The binder covers a largely helical surface of a Pseudomonas glycoside hydrolase family 19 protein, where aromatic and aliphatic side chains lie among charged ones.

Target sequence: MLENLNYSAKGLAATWGNRFAQTDAAGNYVQVMEEGRLRRVPNAEAEKIQRKPQLIANRVYSERLGNGDASTGDGWRYRGRGLIQITGKTNYRHCSLGLFGDERLLATPQLLEEGRWAIESAGWYWHWRQVNALAEGDDFSRVTQAINGGLNGHAQRAEVFQKALRLLDKYAVTAGNEH

Starting binder sequence: MFEITKEQLEAFLKSPEGAKFFFLMTAEELAELIRKNPKLDPEEVAKDFKEVIDEYYELIKKQ

Co-folded model of the target and the binder:
């Protein structure tokens, strides 16, 4: 999964108002009524770079998440990838060290677009977030039981979660591994 | 010792954070299967799993 940064000027102003929306002398957003909704008015920079994903990425991610400034190209290079949209040079480095023990994702960020690494980076993120929370080895079983009991008032959501569990069982059987 | 009730777990799983937790946990299980089993096609696994994730988020957009 790869981040889509193809924003219109209005979309830029809506998403990052502090960078792309006009403000009045008091610092309030200039807004217009459009089809019954107040909408921010884009500024001149938004109009200039709209629909140019690389320029947008390098501007909005400039000097954030471990990126250099816009001239480095880091914002575009390290845009969101994978199932969980890993974004930014620092996160790419941490993920690369976790998956490979080296910094190869900084050289080849496109690896996170591949199906294997899209899945494994999500798994890595789960462990990285949970590594400090761990005495209990049975979270999967408790989660499975809750889903199989239905989610009170949310049977359709429970059914989709059950599809994920059946997918896991499908590939466990195909692999013929754990007995 | 930290424990949660069945009701707290169900409420968590209904939340956006709980759904993300469930999908990340499932992704780690699938990643382990891929690491252990060279005959699994990671692109096929990723495609199937993405379809389920997309179905969930389309469902909650309509609610």
């Amino acid at each position: 999964m790869l981040e889509n940064l193809n924003y219109s000027a209005k979309g830029l102003a809506a998403t990052w108002g502090n960078r792309f929306a006009q403000t009045d002398a008091a610092g309030n957003y200039v807004q217009v009524m459009e089809e019954g909704r107040l909408r921010r008015v884009p500024n001149a920079e938004a109009e200039k770079i709209q629909r140019k994903p690389q320029l947008i990425a390098n501007r909005v991610y400039s000097e954030r998440l471990g990126n250099g400034d816009a001239s480095t190209g880091d914002g575009w290079r390290y845009r969101g990838r994978g199932l969980i949209q890993i974004t930014g040079k620092t996160n790419y480095r941490h993920c690369s060290l976790g998956l490979f023990g080296d910094e190869r994702l900084l050289a080849t960020p496109q690896l996170l677009e591949e199906g294997r690494w899209a899945i494994e980076s999500a798994g890595w993120y789960w462990h990285w977030r949970q590594v400090n929370a761990l005495a209990e080895g049975d979270d999967f079983s408790r989660v499975t039981q809750a889903i199989n009991g239905g989610l009170n008032g949310h049977a359709q959501r429970a059914e989709v979660f059950q599809k994920a569990l059946r997918l896991l069982d499908k590939y466990a059987v195909t692999a013929g591994n754990e007995h | 010792m930290f424990e949660i009730t069945k009701e707290q777990l169900e409420a968590f799983l209904k939340s956006p954070e709980g759904a993300k937790f469930f999908f990340l946990m499932t992704a780690e299980e699938l990643a382990e299967l891929i690491r252990k089993n060279p005959k699994l096609d990671p692109e096929e696994v990723a495609k199937d799993f993405k379809e389920v994730i997309d179905e969930y988020y389309e469902l909650i957009k309509k609610q």

The binder is a 63-residue, three-helix minibinder. Helix 1 lies near target V143 and L151, helix 2 runs from target W126 and F161 toward Y171, and helix 3 extends from target G115 to R157. Every structure described here, like every gain, loss or neutral effect, comes from computation rather than measurement. Each round changes the baseline, the best design up to that point.

Round 1 tests L33I, which ranks about level with the baseline and is not kept. Binder L33, in helix 2, packs against target Y171 and A172. Isoleucine offers the same hydrophobic volume with different branching, but the variant cannot be placed reliably, so it is unclear whether that packing survives.

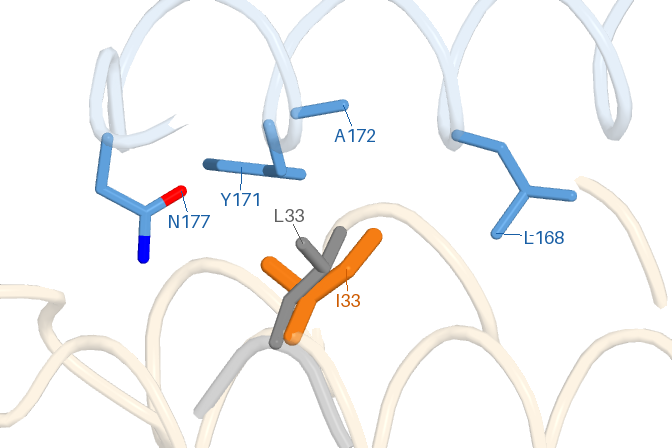
L33I near target L168, Y171, A172 and N177, with the old side chain in gray, the new one in orange and target residues in blue. The close-ups each come from a single predicted structure, whose polar contacts are dashed; the description keeps to bonds found in a majority of the models.

In round 2, L9M in helix 1 is predicted to be harmless but no improvement. Methionine keeps the leucine's contacts with target R142, V143 and A146 and also reaches L134, while binder I34 loses touch with target R116. Either nonpolar side chain appears to serve, and leucine stays.

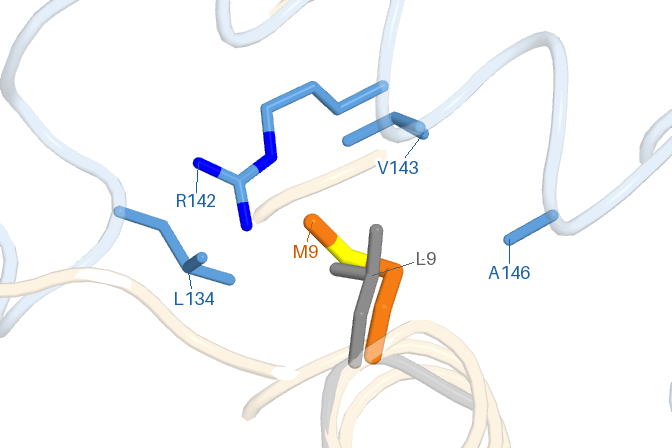
L9M beside target L134, R142, V143 and A146.

Round 3 combines A31E, R35A, N37E and L40K, and the set is predicted to destabilize the complex. In the baseline, helix 2 residues A31 and R35 both meet target E120, the arginine through a salt bridge. In the following loop, N37 rests on target A175, and L40 on T174 and A175. The rejected variant has no dependable pose. Removing the salt bridge while placing an acid near E120 is a plausible cause, though the loop changes may also contribute.

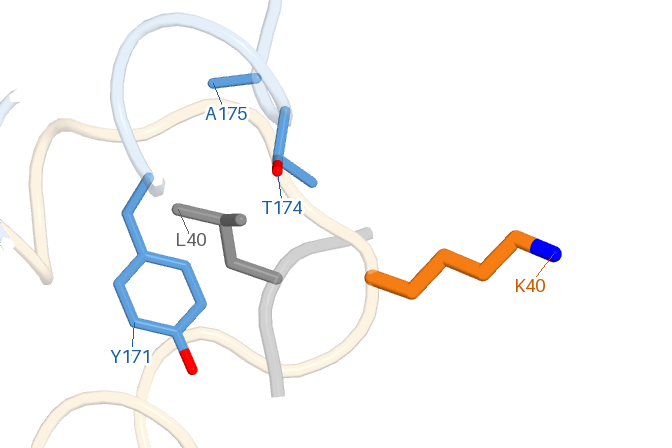
L40K with target Y171, T174 and A175, the variant overlaid on the earlier pose.

K36R, in round 4, is expected neither to help nor to hurt, and the baseline stands. Neither side chain makes lasting contact with the target from this helix 2 position, and the charge is unchanged. Elsewhere, binder F21 gains target V131 and binder I34 loses target R116, with no evident net effect.

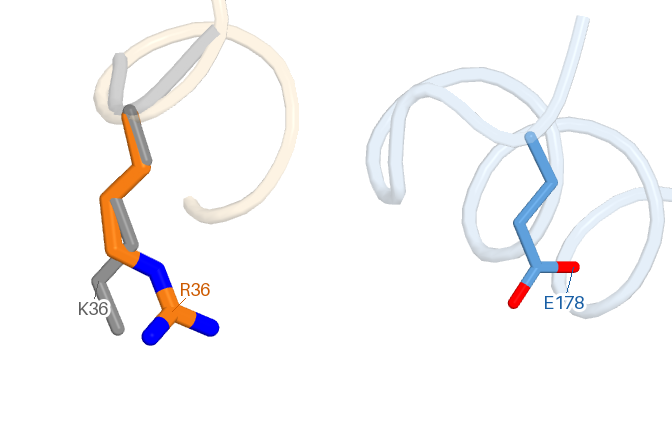
K36R and target E178.

Round 5 introduces P42Q, which is predicted to bind more weakly and is dropped. Binder P42 sits at the start of helix 3, against target R116. No reliable placement emerges for the variant, but proline's rigid ring may both supply packing and set the helix start in a way that flexible glutamine cannot.

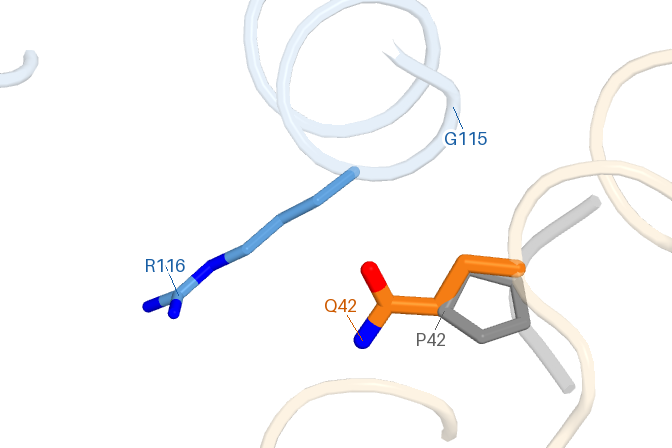
P42Q next to target G115 and R116.

Round 6 pairs A19L with Q63E, and the pair ranks lower. Binder A19, in helix 2, lies against target F161, while the terminal Q63 hydrogen-bonds to target Q156 and R157. Leucine may crowd F161, and glutamate lacks glutamine's side-chain hydrogen-bond donor. With the variant's pose uncertain and the changes made together, neither can be singled out, and both are discarded.

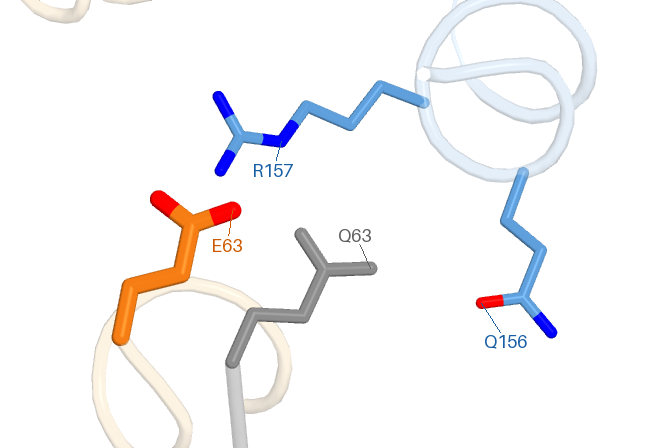
Q63E with target Q156 and R157, the variant overlaid on the earlier pose.

With M25F in round 7, predicted binding is about the same. Methionine in helix 2 contacts target F140 and V143, whereas phenylalanine contacts W126, A133 and F140. Binder F22 picks up target F140 as binder E29 loses it, and binder I34 leaves target R116. The ring seems to trade one set of contacts for another, and it is not adopted.

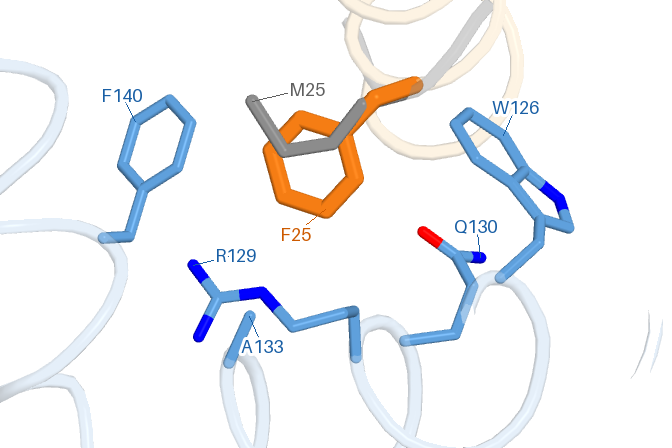
M25F among target W126, R129, Q130, A133 and F140, with the old binder overlaid on the new pose.

Round 8 makes A11Y in helix 1, which is predicted to stabilize the complex and becomes the baseline. Alanine has no persistent target contact, but tyrosine packs against target F140 and hydrogen-bonds to its backbone. Its neighbors also rearrange: binder F2 gains target L165 and L168, and binder F12 gains target F161. Binder I4 loses its hydrogen bond to target R142, and binder L9 leaves R142 and V143. The benefit may come from this repacking as well as from the tyrosine's own ring and hydroxyl.

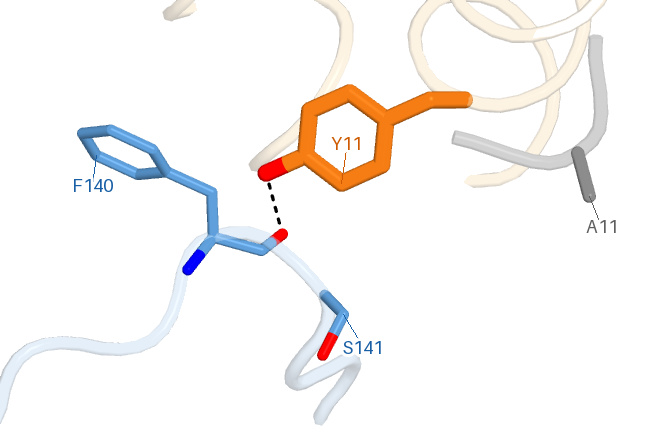
A11Y at target F140 and S141, with the old binder overlaid on the new pose.

In round 9, E43Y is predicted to be severely harmful and is rejected. Binder E43, early in helix 3, hydrogen-bonds to the backbone of target G115. The variant's position is unresolved, but a bulky, uncharged ring is probably a poor substitute for a carboxylate so close to the target's main chain.

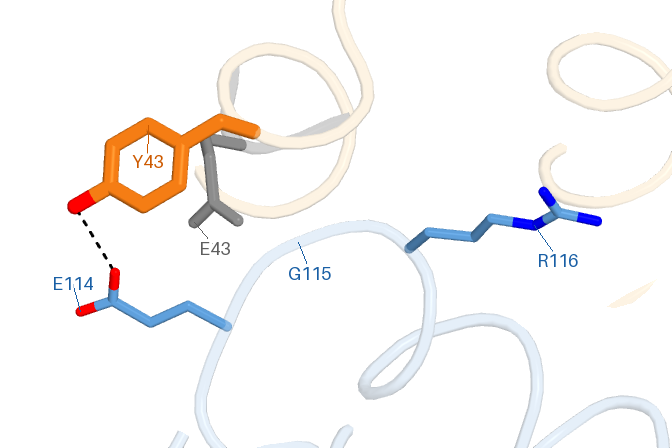
E43Y near target E114, G115 and R116.

Round 10 changes A19G and E28D in helix 2. The variant is predicted to bind more tightly, and both changes carry forward. Glycine only grazes target F161, which alanine packed against. Aspartate, like glutamate, contacts target G123, W126 and H127 and hydrogen-bonds to H127. The pose shifts, and binder Q63 loses its contact with target G153 and its hydrogen bond to Q156. Shorter side chains may let the helix settle better, consistent with possible crowding by A19L, but the contacts do not explain the gain or assign it to either change.

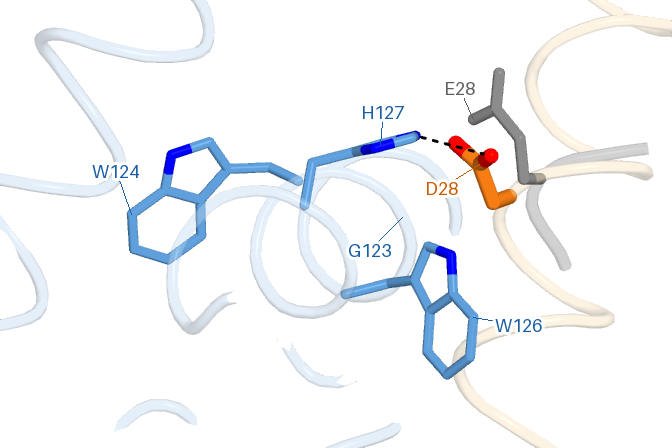
E28D beside target G123, W124, W126 and H127.

V45F, in round 11, is expected to hurt badly, so valine remains. Binder V45, in helix 3, fits against target I119 and Y171. Although the variant yields no trustworthy pose, the likely explanation is that this hydrophobic site has too little room for an aromatic ring.

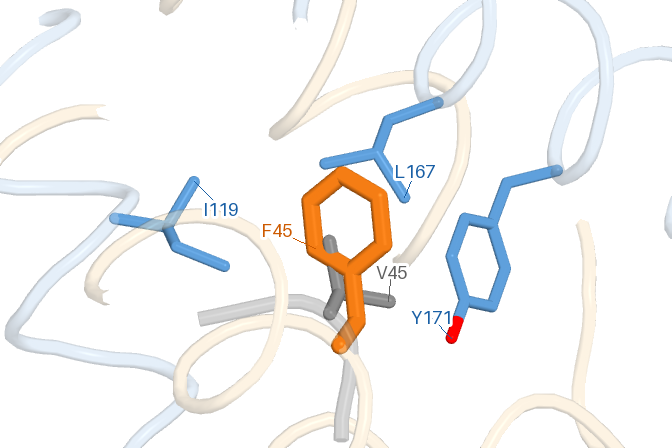
V45F with target I119, L167 and Y171.

Round 12 tests F49L, one turn further along helix 3, which ranks higher and is retained. Phenylalanine contacts target L83 and L167, and leucine keeps only L167 in this model, while binder L30 gains target Y171. A smaller hydrophobic side chain may allow the surrounding helices to fit more closely.

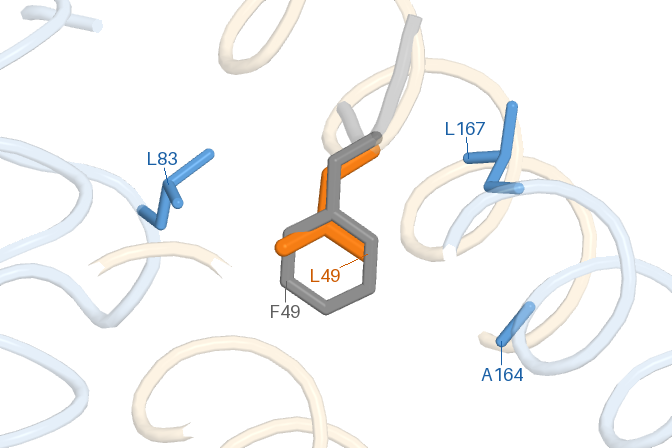
F49L with target L83, A164 and L167.

Round 13 brings together L24A, M25R and L30Y in helix 2 and D48E in helix 3. The combination is predicted to be helpful and forms the new baseline. Alanine at 24 gives up target I84, A122 and Y125 but keeps W126. Arginine at 25 lies on target W126, as methionine does by this stage. Tyrosine at 30 keeps target L168, exchanges Y171 for L167, and adds hydrogen bonds to the backbone of A164 and L168. Glutamate at 48 preserves the contact with target L167, the salt bridge to K170 and the hydrogen bond to Y171, though it no longer packs on that ring.

Elsewhere, binder K20 reaches target Y125 and binder Q63 regains its bond to target Q156, while binder F2 and L40 lose target L168 and T174, respectively. The new backbone hydrogen bonds could account for the gain, but no variant isolates them.

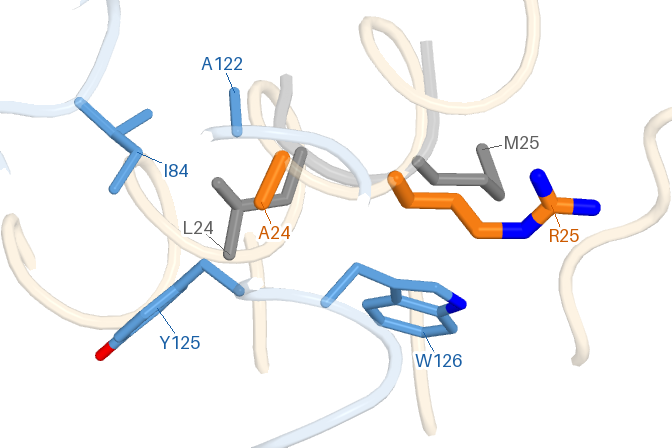
L24A and M25R near target I84, A122, Y125 and W126.

In round 14, E43D leaves the predicted stability essentially unchanged and is not kept. Aspartate maintains the hydrogen bond to the backbone of target G115. Binder V52 gains target V160, and binder L9 and L13 lose target L151. Set against E43Y, this suggests that a carboxylate suits the position at either length.

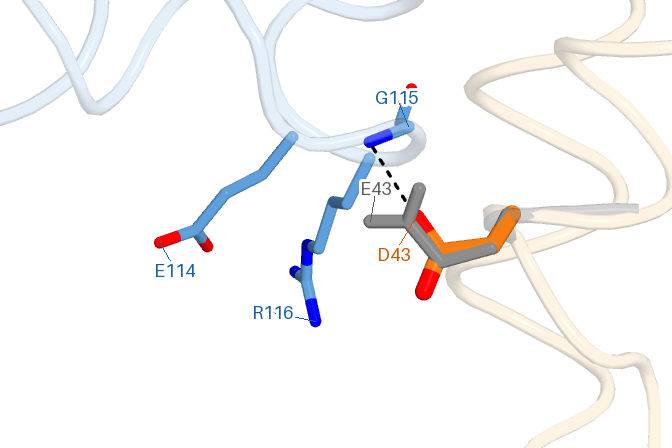
E43D near target E114, G115 and R116.

Round 15 combines K14S in helix 1 with L33E in helix 2, which together rank about the same, leaving the baseline in place. The backbone of binder K14 hydrogen-bonds to target R157, whereas serine only brushes H154 and R157. Glutamate at 33 keeps target A172 but loses Y171. Gains nearby may compensate, as the backbone of binder L13 bonds to target H154 and binder Y30 meets target Y171. Together with L33I, this suggests that position 33 is tolerant.

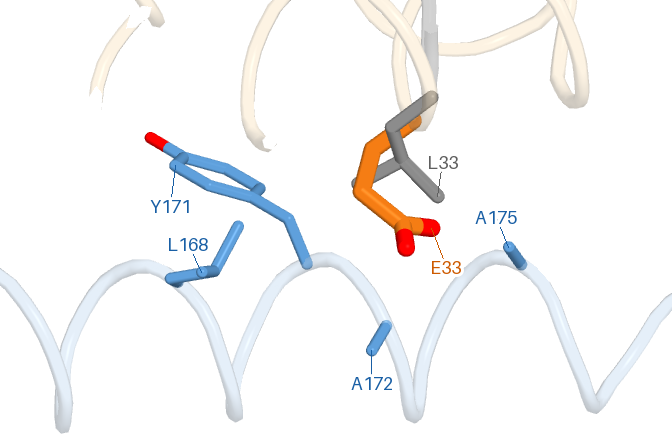
L33E among target L168, Y171, A172 and A175.

The best design is the one from round 13, which carries A11Y, A19G, L24A, M25R, E28D, L30Y, D48E and F49L. It ranks far higher than the start, and its interface is predicted with confidence. In its final model, binder Y11 lies against target L134 rather than F140, and binder L49 against target L83, so those local contacts are less settled.

Final binder sequence: MFEITKEQLEYFLKSPEGGKFFFARTADEYAELIRKNPKLDPEEVAKELKEVIDEYYELIKKQ

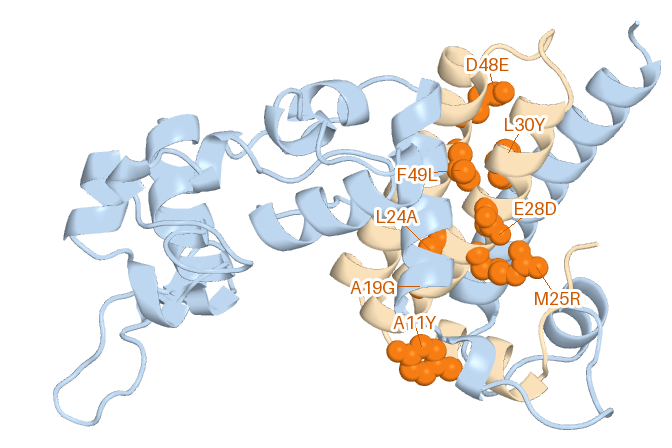
The whole final complex, with the target in pale blue, the binder in pale orange and side chains that differ from the start as orange spheres.

For this target, the predictions favor a hydrophobic center with polar anchors around it. Binder F12, L13, F21, F22, F23 and Y56 cover the region around target Y125, W126 and F161, although none was varied. Tyrosine is favored over alanine at binder position 11, and modest aliphatic side chains over phenylalanine at 45 and 49. Proline is preferred to glutamine at 42, and either acid suits 43, facing the backbone of target G115.

Support for the remaining features comes from contacts and combined changes. These include small residues at binder positions 19 and 24, and Y30 bonding to the target backbone. They also include binder D28 at target H127, binder R35 at target E120, and binder E48 and E55 at target K170 and K163. Positions 9, 25, 33 and 36 appear tolerant of the replacements tried. The predictions argue most strongly against aromatic bulk at 43 and 45, and more tentatively against enlarging position 19 or upsetting the charge pairing at target E120.